Mutations in a minibinder against a DUF5678 domain-containing protein from Gemmataceae

Target sequence (possibly a single domain of the protein): MSAPDPSGPATATAAPPDPTPADADALFASAFWFDTHATAELIEPYRGMHVAILGEQIIDADSDKESLFRRLDAQDALPPYRVLIRYVPTEEEAWSGLW

Starting binder sequence: SEEEFNREVEELKREVREGRLSKDEAFERLLELAEKYAGESPEAAVKLILLARSLKFGQPPSEDEIEQAEMIASLIPKEILAKKIKRYVKALRQ

In silico complex, binder last:
């Protein structure tokens, strides 16, 4: 886990983290990467699924959003505000979702 | 204003539905609007980018996508976000 835990009374210092400007910058960078590099070959396995993106990688995916979030929340090592969520439509949805 | 923003977006959607504007033209207009709003309202600008993306994918932005966009707009200073938006727009036009 975190290597330098000082073994003090940890519960008193375990306040939920607030998002930071660095977290927002990481989310923007992931969105930029995904939207400009998401070729058909990259997204085809994920059609109809929600994807979780960290940095320049799809780290998990599920057609059931609630299941996806549950798995992500269970991973304490994941940065809580840097995992971008995107939905990848099926080809049918992409045609029928016209405005 | 929020009402002006909503009117511009709804008018653009109508033009696409009625065939007076192609999807490519609407995409360009949304990116131009995003640059217009970037300094004044970064939240509006980020939402316009999500909308432009949704036009390309044929799906409206989800609540999760909107929430993350709002976090981005609230935490990145306006001048910096405007620069990021301009870079993003340039990359999407490639």

All structures and binding changes were computed rather than measured, with each outcome reflecting how a structure prediction model scored that variant's interface.

Trial 1. Mutating the binder from G to I at position 58 was predicted to diminish binding greatly. G58, in a loop, had only grazed the target's E93, A94, G97 and L98, whereas I58 rested against A94. The loop may have needed glycine's small size or backbone freedom to lie beside this stretch of the target. The starting design remained the parent sequence.

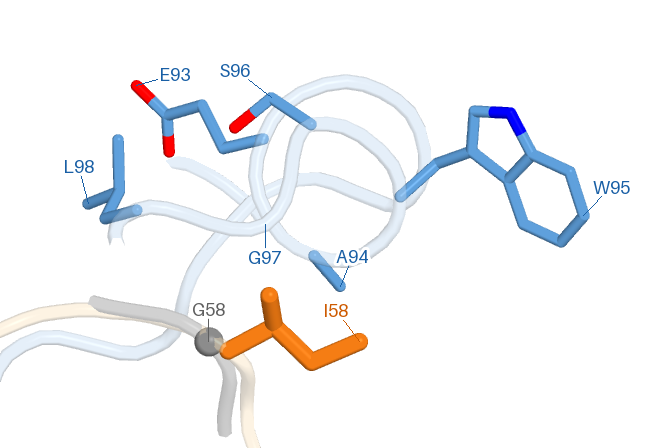
G to I at position 58 beside target residues E93 to L98, with the old side chain in gray, the new one in orange and the target's residues in blue. Dashes in these pictures mark polar contacts in a single prediction; some don't hold up in repeat predictions, and the text doesn't count them.

Trial 2. With R to K at position 87, in helix 5, computed binding stayed about level. Both side chains were positively charged and only brushed the target's F32, so the exchange made little difference at the interface. It was not kept.

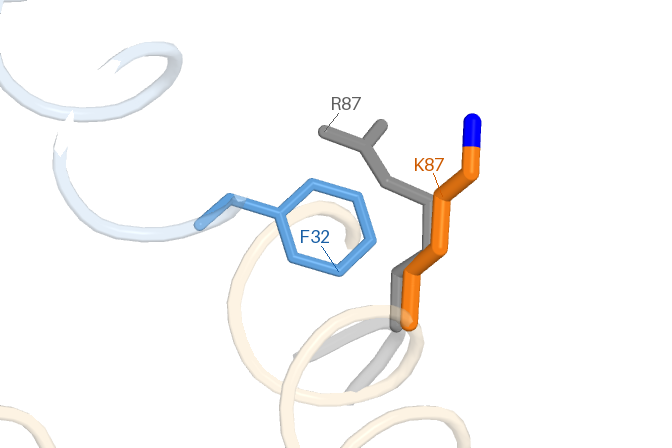
R to K at position 87, with target F32.

Trial 3. Three mutations were made together: L to E at position 50, M to L at position 71 and L to W at position 75. Predicted affinity decreased sharply. In helix 3, E50 formed a salt bridge with target R86, which L50 had scarcely reached. In helix 4, L71 kept methionine's contacts with target P19 and L27 and added A24, while W75 stayed on P19 but traded A24 for T20 and P21. These contacts did not explain the loss, and no single mutation could be blamed. All three were discarded.

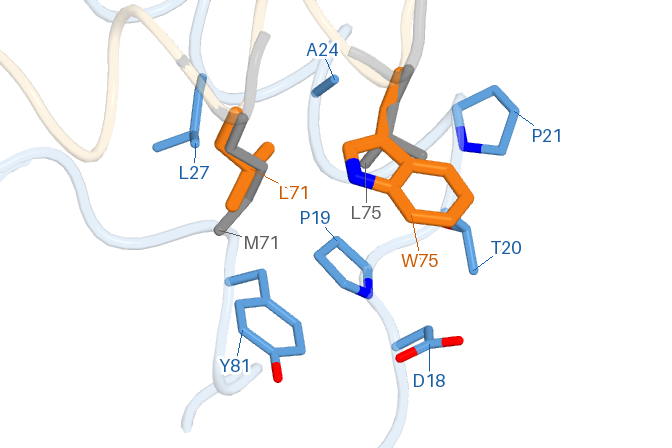
L to W at position 75 and M to L at position 71, with target P19, T20, P21, A24 and L27.

Trial 4. The variant with Y to F at position 88, in helix 5, was predicted to bind more tightly. Y88 had lain against target F28, F32 and D35 and hydrogen-bonded to D35. F88 gave up that bond but kept those neighbors and added A31 and T36, suggesting that this largely nonpolar face of the target helix suited a ring without a hydroxyl. Elsewhere, binder R53 gained a hydrogen bond to the backbone of target Y87, and binder R17 lost contact with target W99. This variant became the parent sequence.

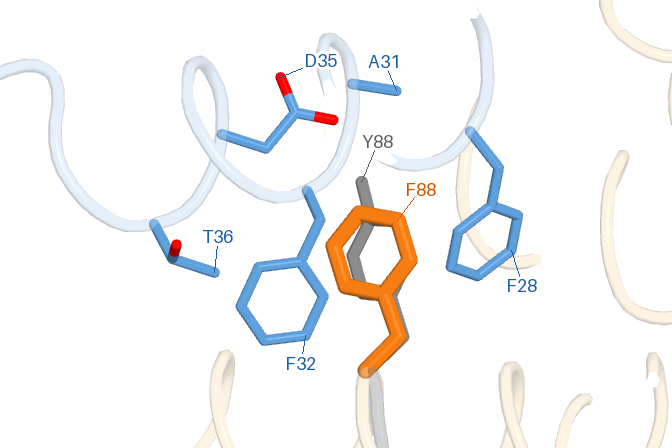
Y to F at position 88, with target F28, A31, F32, D35 and T36.

Trial 5. The combination of K to L at position 23, M to R at position 71 and R to F at position 87 was inferior by the score. Binder positions 23 and 87 kept their respective target partners, W95 and F32. M71, however, had touched target P19, L27 and Y81, and R71 retained only P19. Nearby, binder Q68 lost target L27 and binder I72 lost target A24. A charge on this nonpolar patch may have loosened helix 4, although that mutation was not tested alone. The parent sequence was retained.

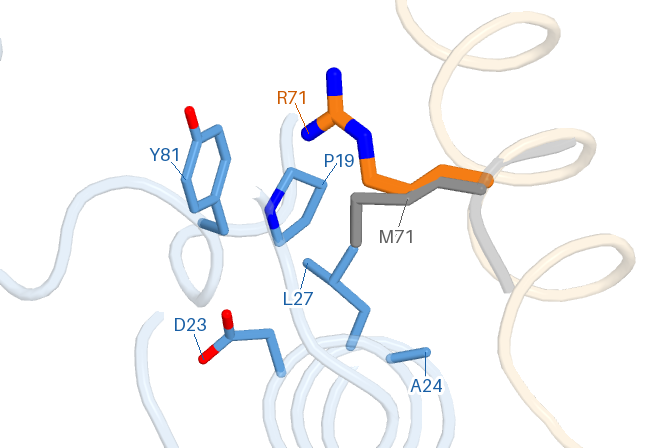
M to R at position 71, with target P19, D23, A24, L27 and Y81.

Trial 6. After R to Y at position 53, Q to V at position 68 and A to M at position 91, computed binding went down steeply. In the parent sequence, R53 had formed a salt bridge with target D35, Q68 had hydrogen-bonded to the target backbone at V83 and I85, and A91 had touched target F32. The variant could not be placed reliably on the target, so there were no new contacts to interpret. The set was dropped.

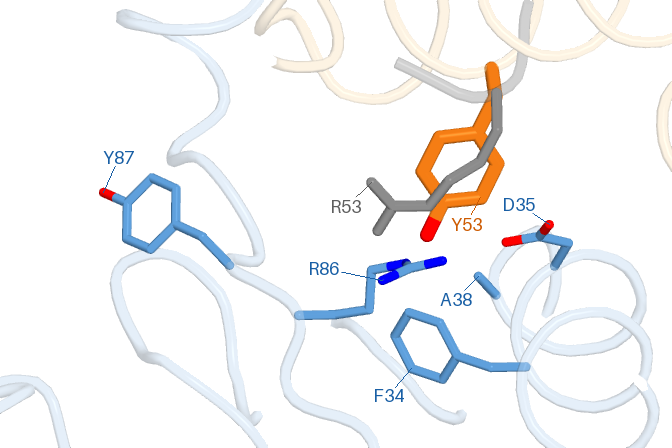
R to Y at position 53, with target F34, D35, A38, R86 and Y87.

Trial 7. On its own, Q to V at position 68 was predicted to diminish binding. From helix 4, Q68 had contacted target L27, L84 and I85 and hydrogen-bonded to the backbone of V83 and I85. V68 kept only L27, and binder D64 also lost target F69 and I85. The edge of the target's strand probably needed glutamine's reach and amide group. The decline was smaller than in trial 6, implying that one or both of the other mutations there had added harm. Q68 stayed.

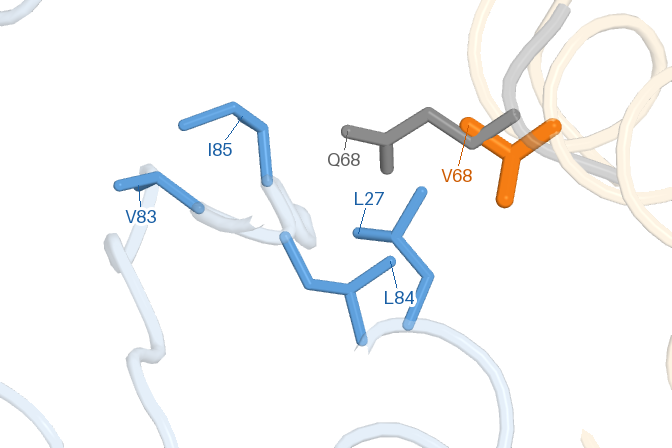
Q to V at position 68, with target L27, V83, L84 and I85.

Trial 8. A variant carrying L to W at position 51, D to V at position 64 and I to W at position 72 was predicted to bind more weakly. W51 still met target W99, and W72 added target A31 to isoleucine's contacts with A24, L27 and F28. V64 kept target I85 but lost F69 and the salt bridge to K65. Binder L12 also parted from target W99. Either the missing charge pair or crowding by the tryptophans could have been responsible. None of these mutations was carried forward.

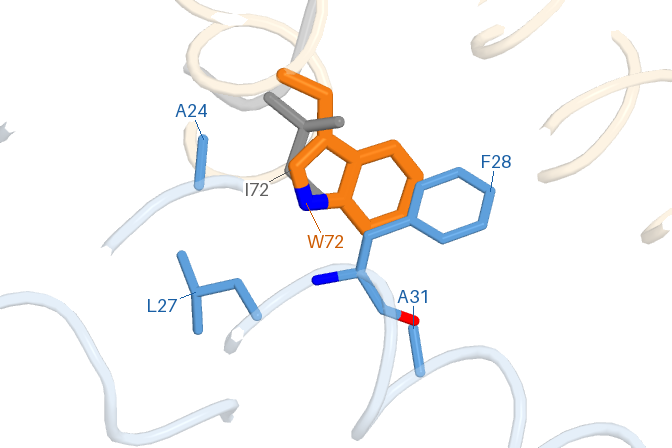
I to W at position 72, with target A24, L27, F28 and A31.

Trial 9. R to S at position 53, in helix 3, was predicted to boost binding. R53 had made a salt bridge with target D35 and a hydrogen bond to the backbone of Y87, but it had also held its positive charge close to target R86. S53 simply hydrogen-bonded to D35, and binder K56 gained a hydrogen bond to that residue's backbone. Relief of charge repulsion or crowding plausibly outweighed the lost interactions. S53 joined F88 in the parent sequence.

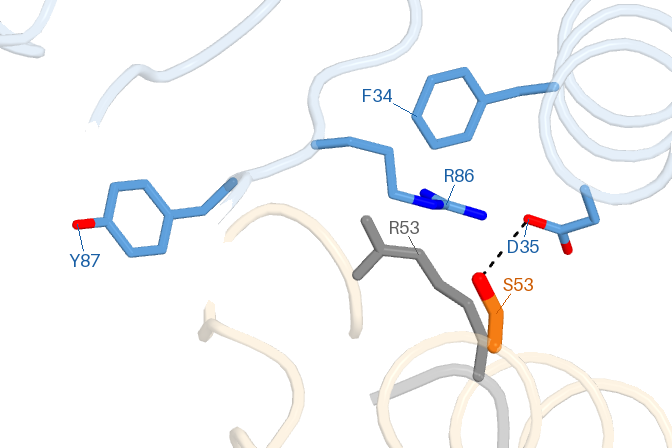
R to S at position 53, with target F34, D35, R86 and Y87.

Trial 10. S to D at position 62 left predicted affinity essentially unchanged. S62, in a loop, had no consistent partner on the target, while D62 formed a salt bridge with target K65. Binder D64 already paired with that lysine, so another carboxylate may have had little to add. The mutation was not adopted.

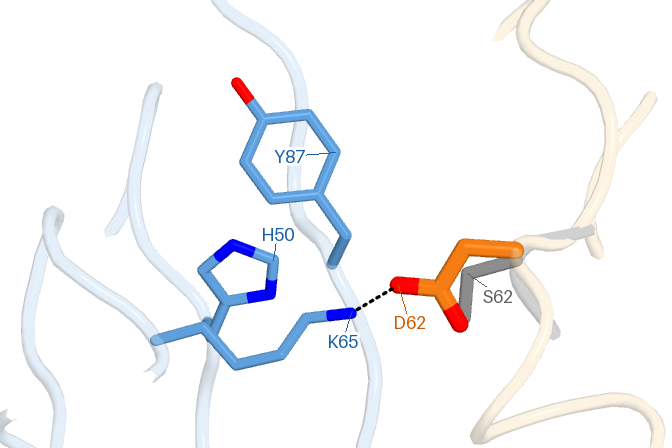
S to D at position 62, with target H50, K65 and Y87.

Trial 11. With L to S at position 51, in helix 3, predicted affinity decreased. L51 had pressed against target W99, which the small, polar serine hardly reached. W99 also lost its contact with binder L12 and its hydrogen bond with binder S54. The leucine appeared to form part of a nonpolar pocket that held the target's last residue in place, and it remained in the parent sequence.

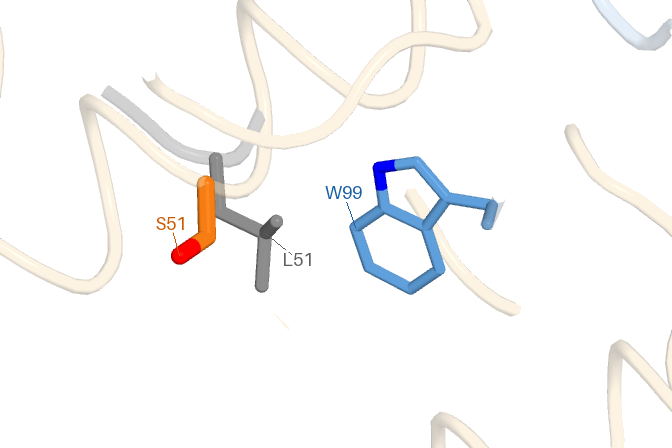
L to S at position 51, with target W99.

Trial 12. L to I at position 81, in helix 5, was neither superior nor inferior by the score. Both isomers lay against target F28, which seemed to accept either shape. New contacts between binder I76 and target F28, and between binder S53 and target D35, brought no clear benefit. L81 was kept.

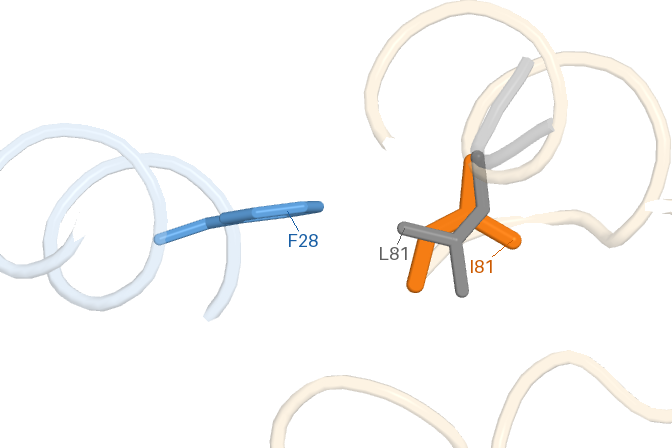
L to I at position 81, with target F28.

Trial 13. The variant with Q to A at position 59 was predicted to bind about as tightly as the parent sequence. Q59, in a loop, had touched target P89 and E93 and hydrogen-bonded to S96 and the E93 backbone. A59 kept only P89. Those hydrogen bonds apparently contributed little, perhaps because water could replace them. The parent sequence did not change.

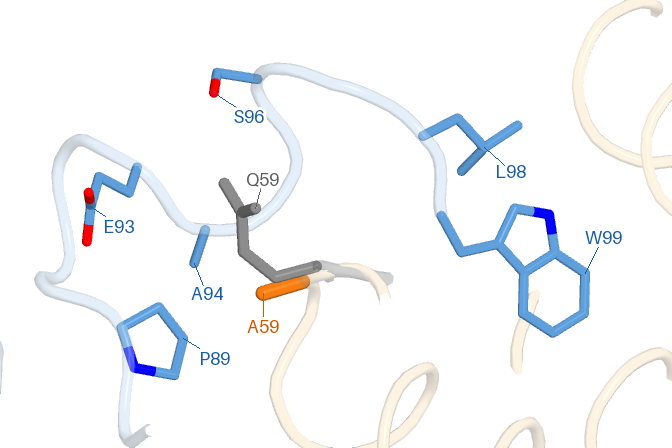
Q to A at position 59, with target P89, E93, A94 and S96.

Trial 14. When K to R at position 23, Q to S at position 59 and M to I at position 71 were combined, computed binding went up. R23, in helix 2, lay against target W95 as lysine had. S59 kept target P89 and shed glutamine's hydrogen bonds. I71 held target P19 and L27 and exchanged Y81 for A24. Contacts at the end of helix 3 also shifted: binder F57 left target P89 for D35 and A38, the backbone of binder L55 gained a hydrogen bond to target W95, and binder S54 lost its bond to target W99. The gain may have come from this rearrangement or from isoleucine's fit on the nonpolar patch, but no mutation was isolated. All three entered the parent sequence.

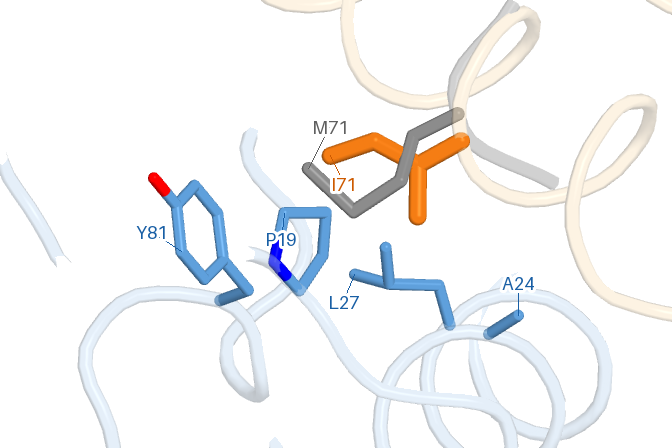
M to I at position 71, with target P19, A24, L27 and Y81.

Trial 15. D to W at position 64, in helix 4, was inferior by the score. D64 had contacted target K65, F69 and I85, forming a salt bridge with K65. W64 kept only F69 and reached target A3, while binder V16 and R17 lost target W99. Like valine in trial 8, tryptophan removed the charge facing K65, which supported a role for that salt bridge. D64 was retained.

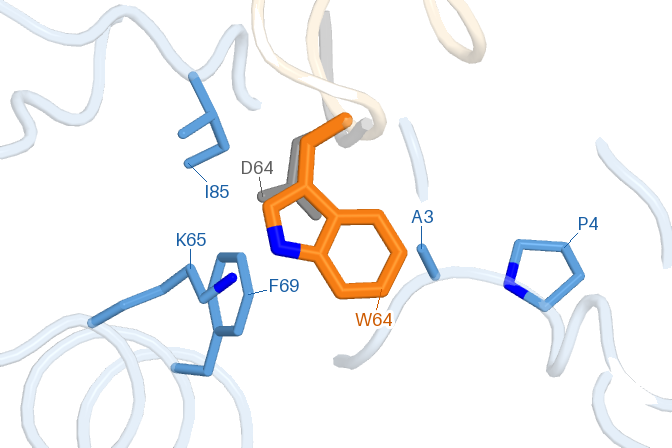
D to W at position 64, with target A3, K65, F69 and I85.

Trial 16. With S to D at position 59, the binder was predicted to bind far more weakly. D59 touched target P89 just as serine had, but the bond from binder L55 to target W95 disappeared, and binder F57 moved from target D35 back to P89. Since neutral glutamine, alanine and serine had all been tolerated here, a likely cause was the negative charge near the target's acidic stretch around E93. The mutation was discarded.

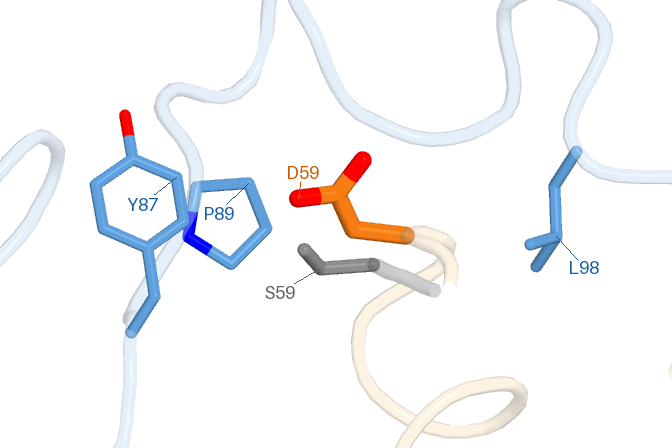
S to D at position 59, with target Y87, P89 and L98.

Trial 17. Together, L to N at position 51, L to M at position 55 and E to D at position 65 were predicted to diminish binding severely. Unlike leucine, N51 made no lasting contact with target W99, and binder L12 and V16 lost it too. M55 touched target W95 and W99 but lacked the backbone hydrogen bond from L55 to W95. The shorter D65 formed a salt bridge with target R86 but lost glutamate's bond to the Y87 backbone. Disruption of the W99 pocket would agree with trial 11, though the three effects could not be separated. The parent sequence stood.

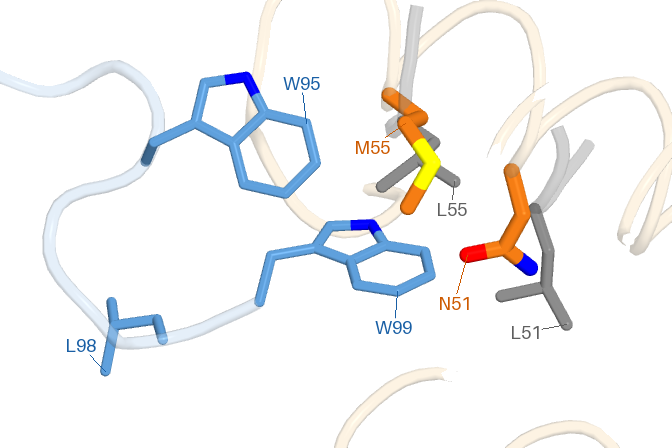
L to M at position 55 and L to N at position 51, with target W95, L98 and W99.

The best design was the parent sequence established in trial 14, carrying R23, S53, S59, I71 and F88. It was predicted to bind far more tightly than the starting design, and its interface was modelled with confidence.

Final binder sequence: SEEEFNREVEELKREVREGRLSRDEAFERLLELAEKYAGESPEAAVKLILLASSLKFGSPPSEDEIEQAEIIASLIPKEILAKKIKRFVKALRQ

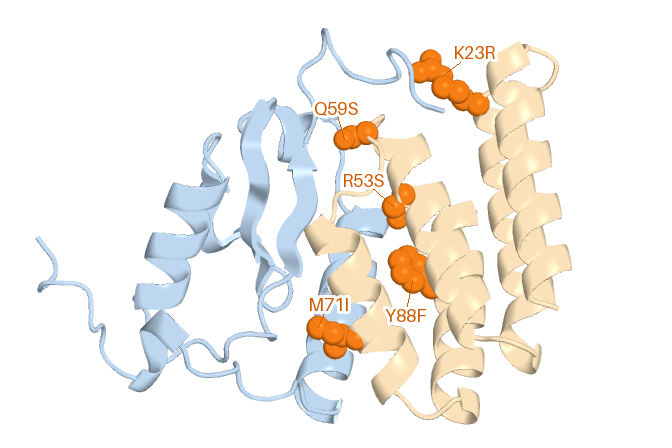
The final complex, with the target in pale blue, the binder in pale orange and the side chains that differ from the start as orange spheres.

The predictions favored nonpolar side chains along the target surface formed by P19, A24, L27, F28 and F32. The binder covered it with I71, I72, L75, I76, leucine or isoleucine at position 81, and F88, which was superior to tyrosine by the score. They also favored a pocket for target W99, lined by binder L12, V16, L30, L51 and L55. Between these regions, the preferred binder residues were polar: Q68 and E65 bonding to the backbone along the target's strand, an acidic D64 facing target K65, and a small, neutral S53 bonding to target D35. In the binder loop, glycine suited position 58 and an uncharged residue suited position 59.

The predictions argued against a small polar residue at binder position 51, arginine at 53 beside target R86, a bulky branched residue at 58, a negative charge at 59, and nonpolar replacements at 64 or 68. Arginine at 71 and tryptophan at 51, 72 or 75 appeared only in inferior combinations, so the case against them was less certain. An added salt bridge was not enough in itself to increase predicted affinity.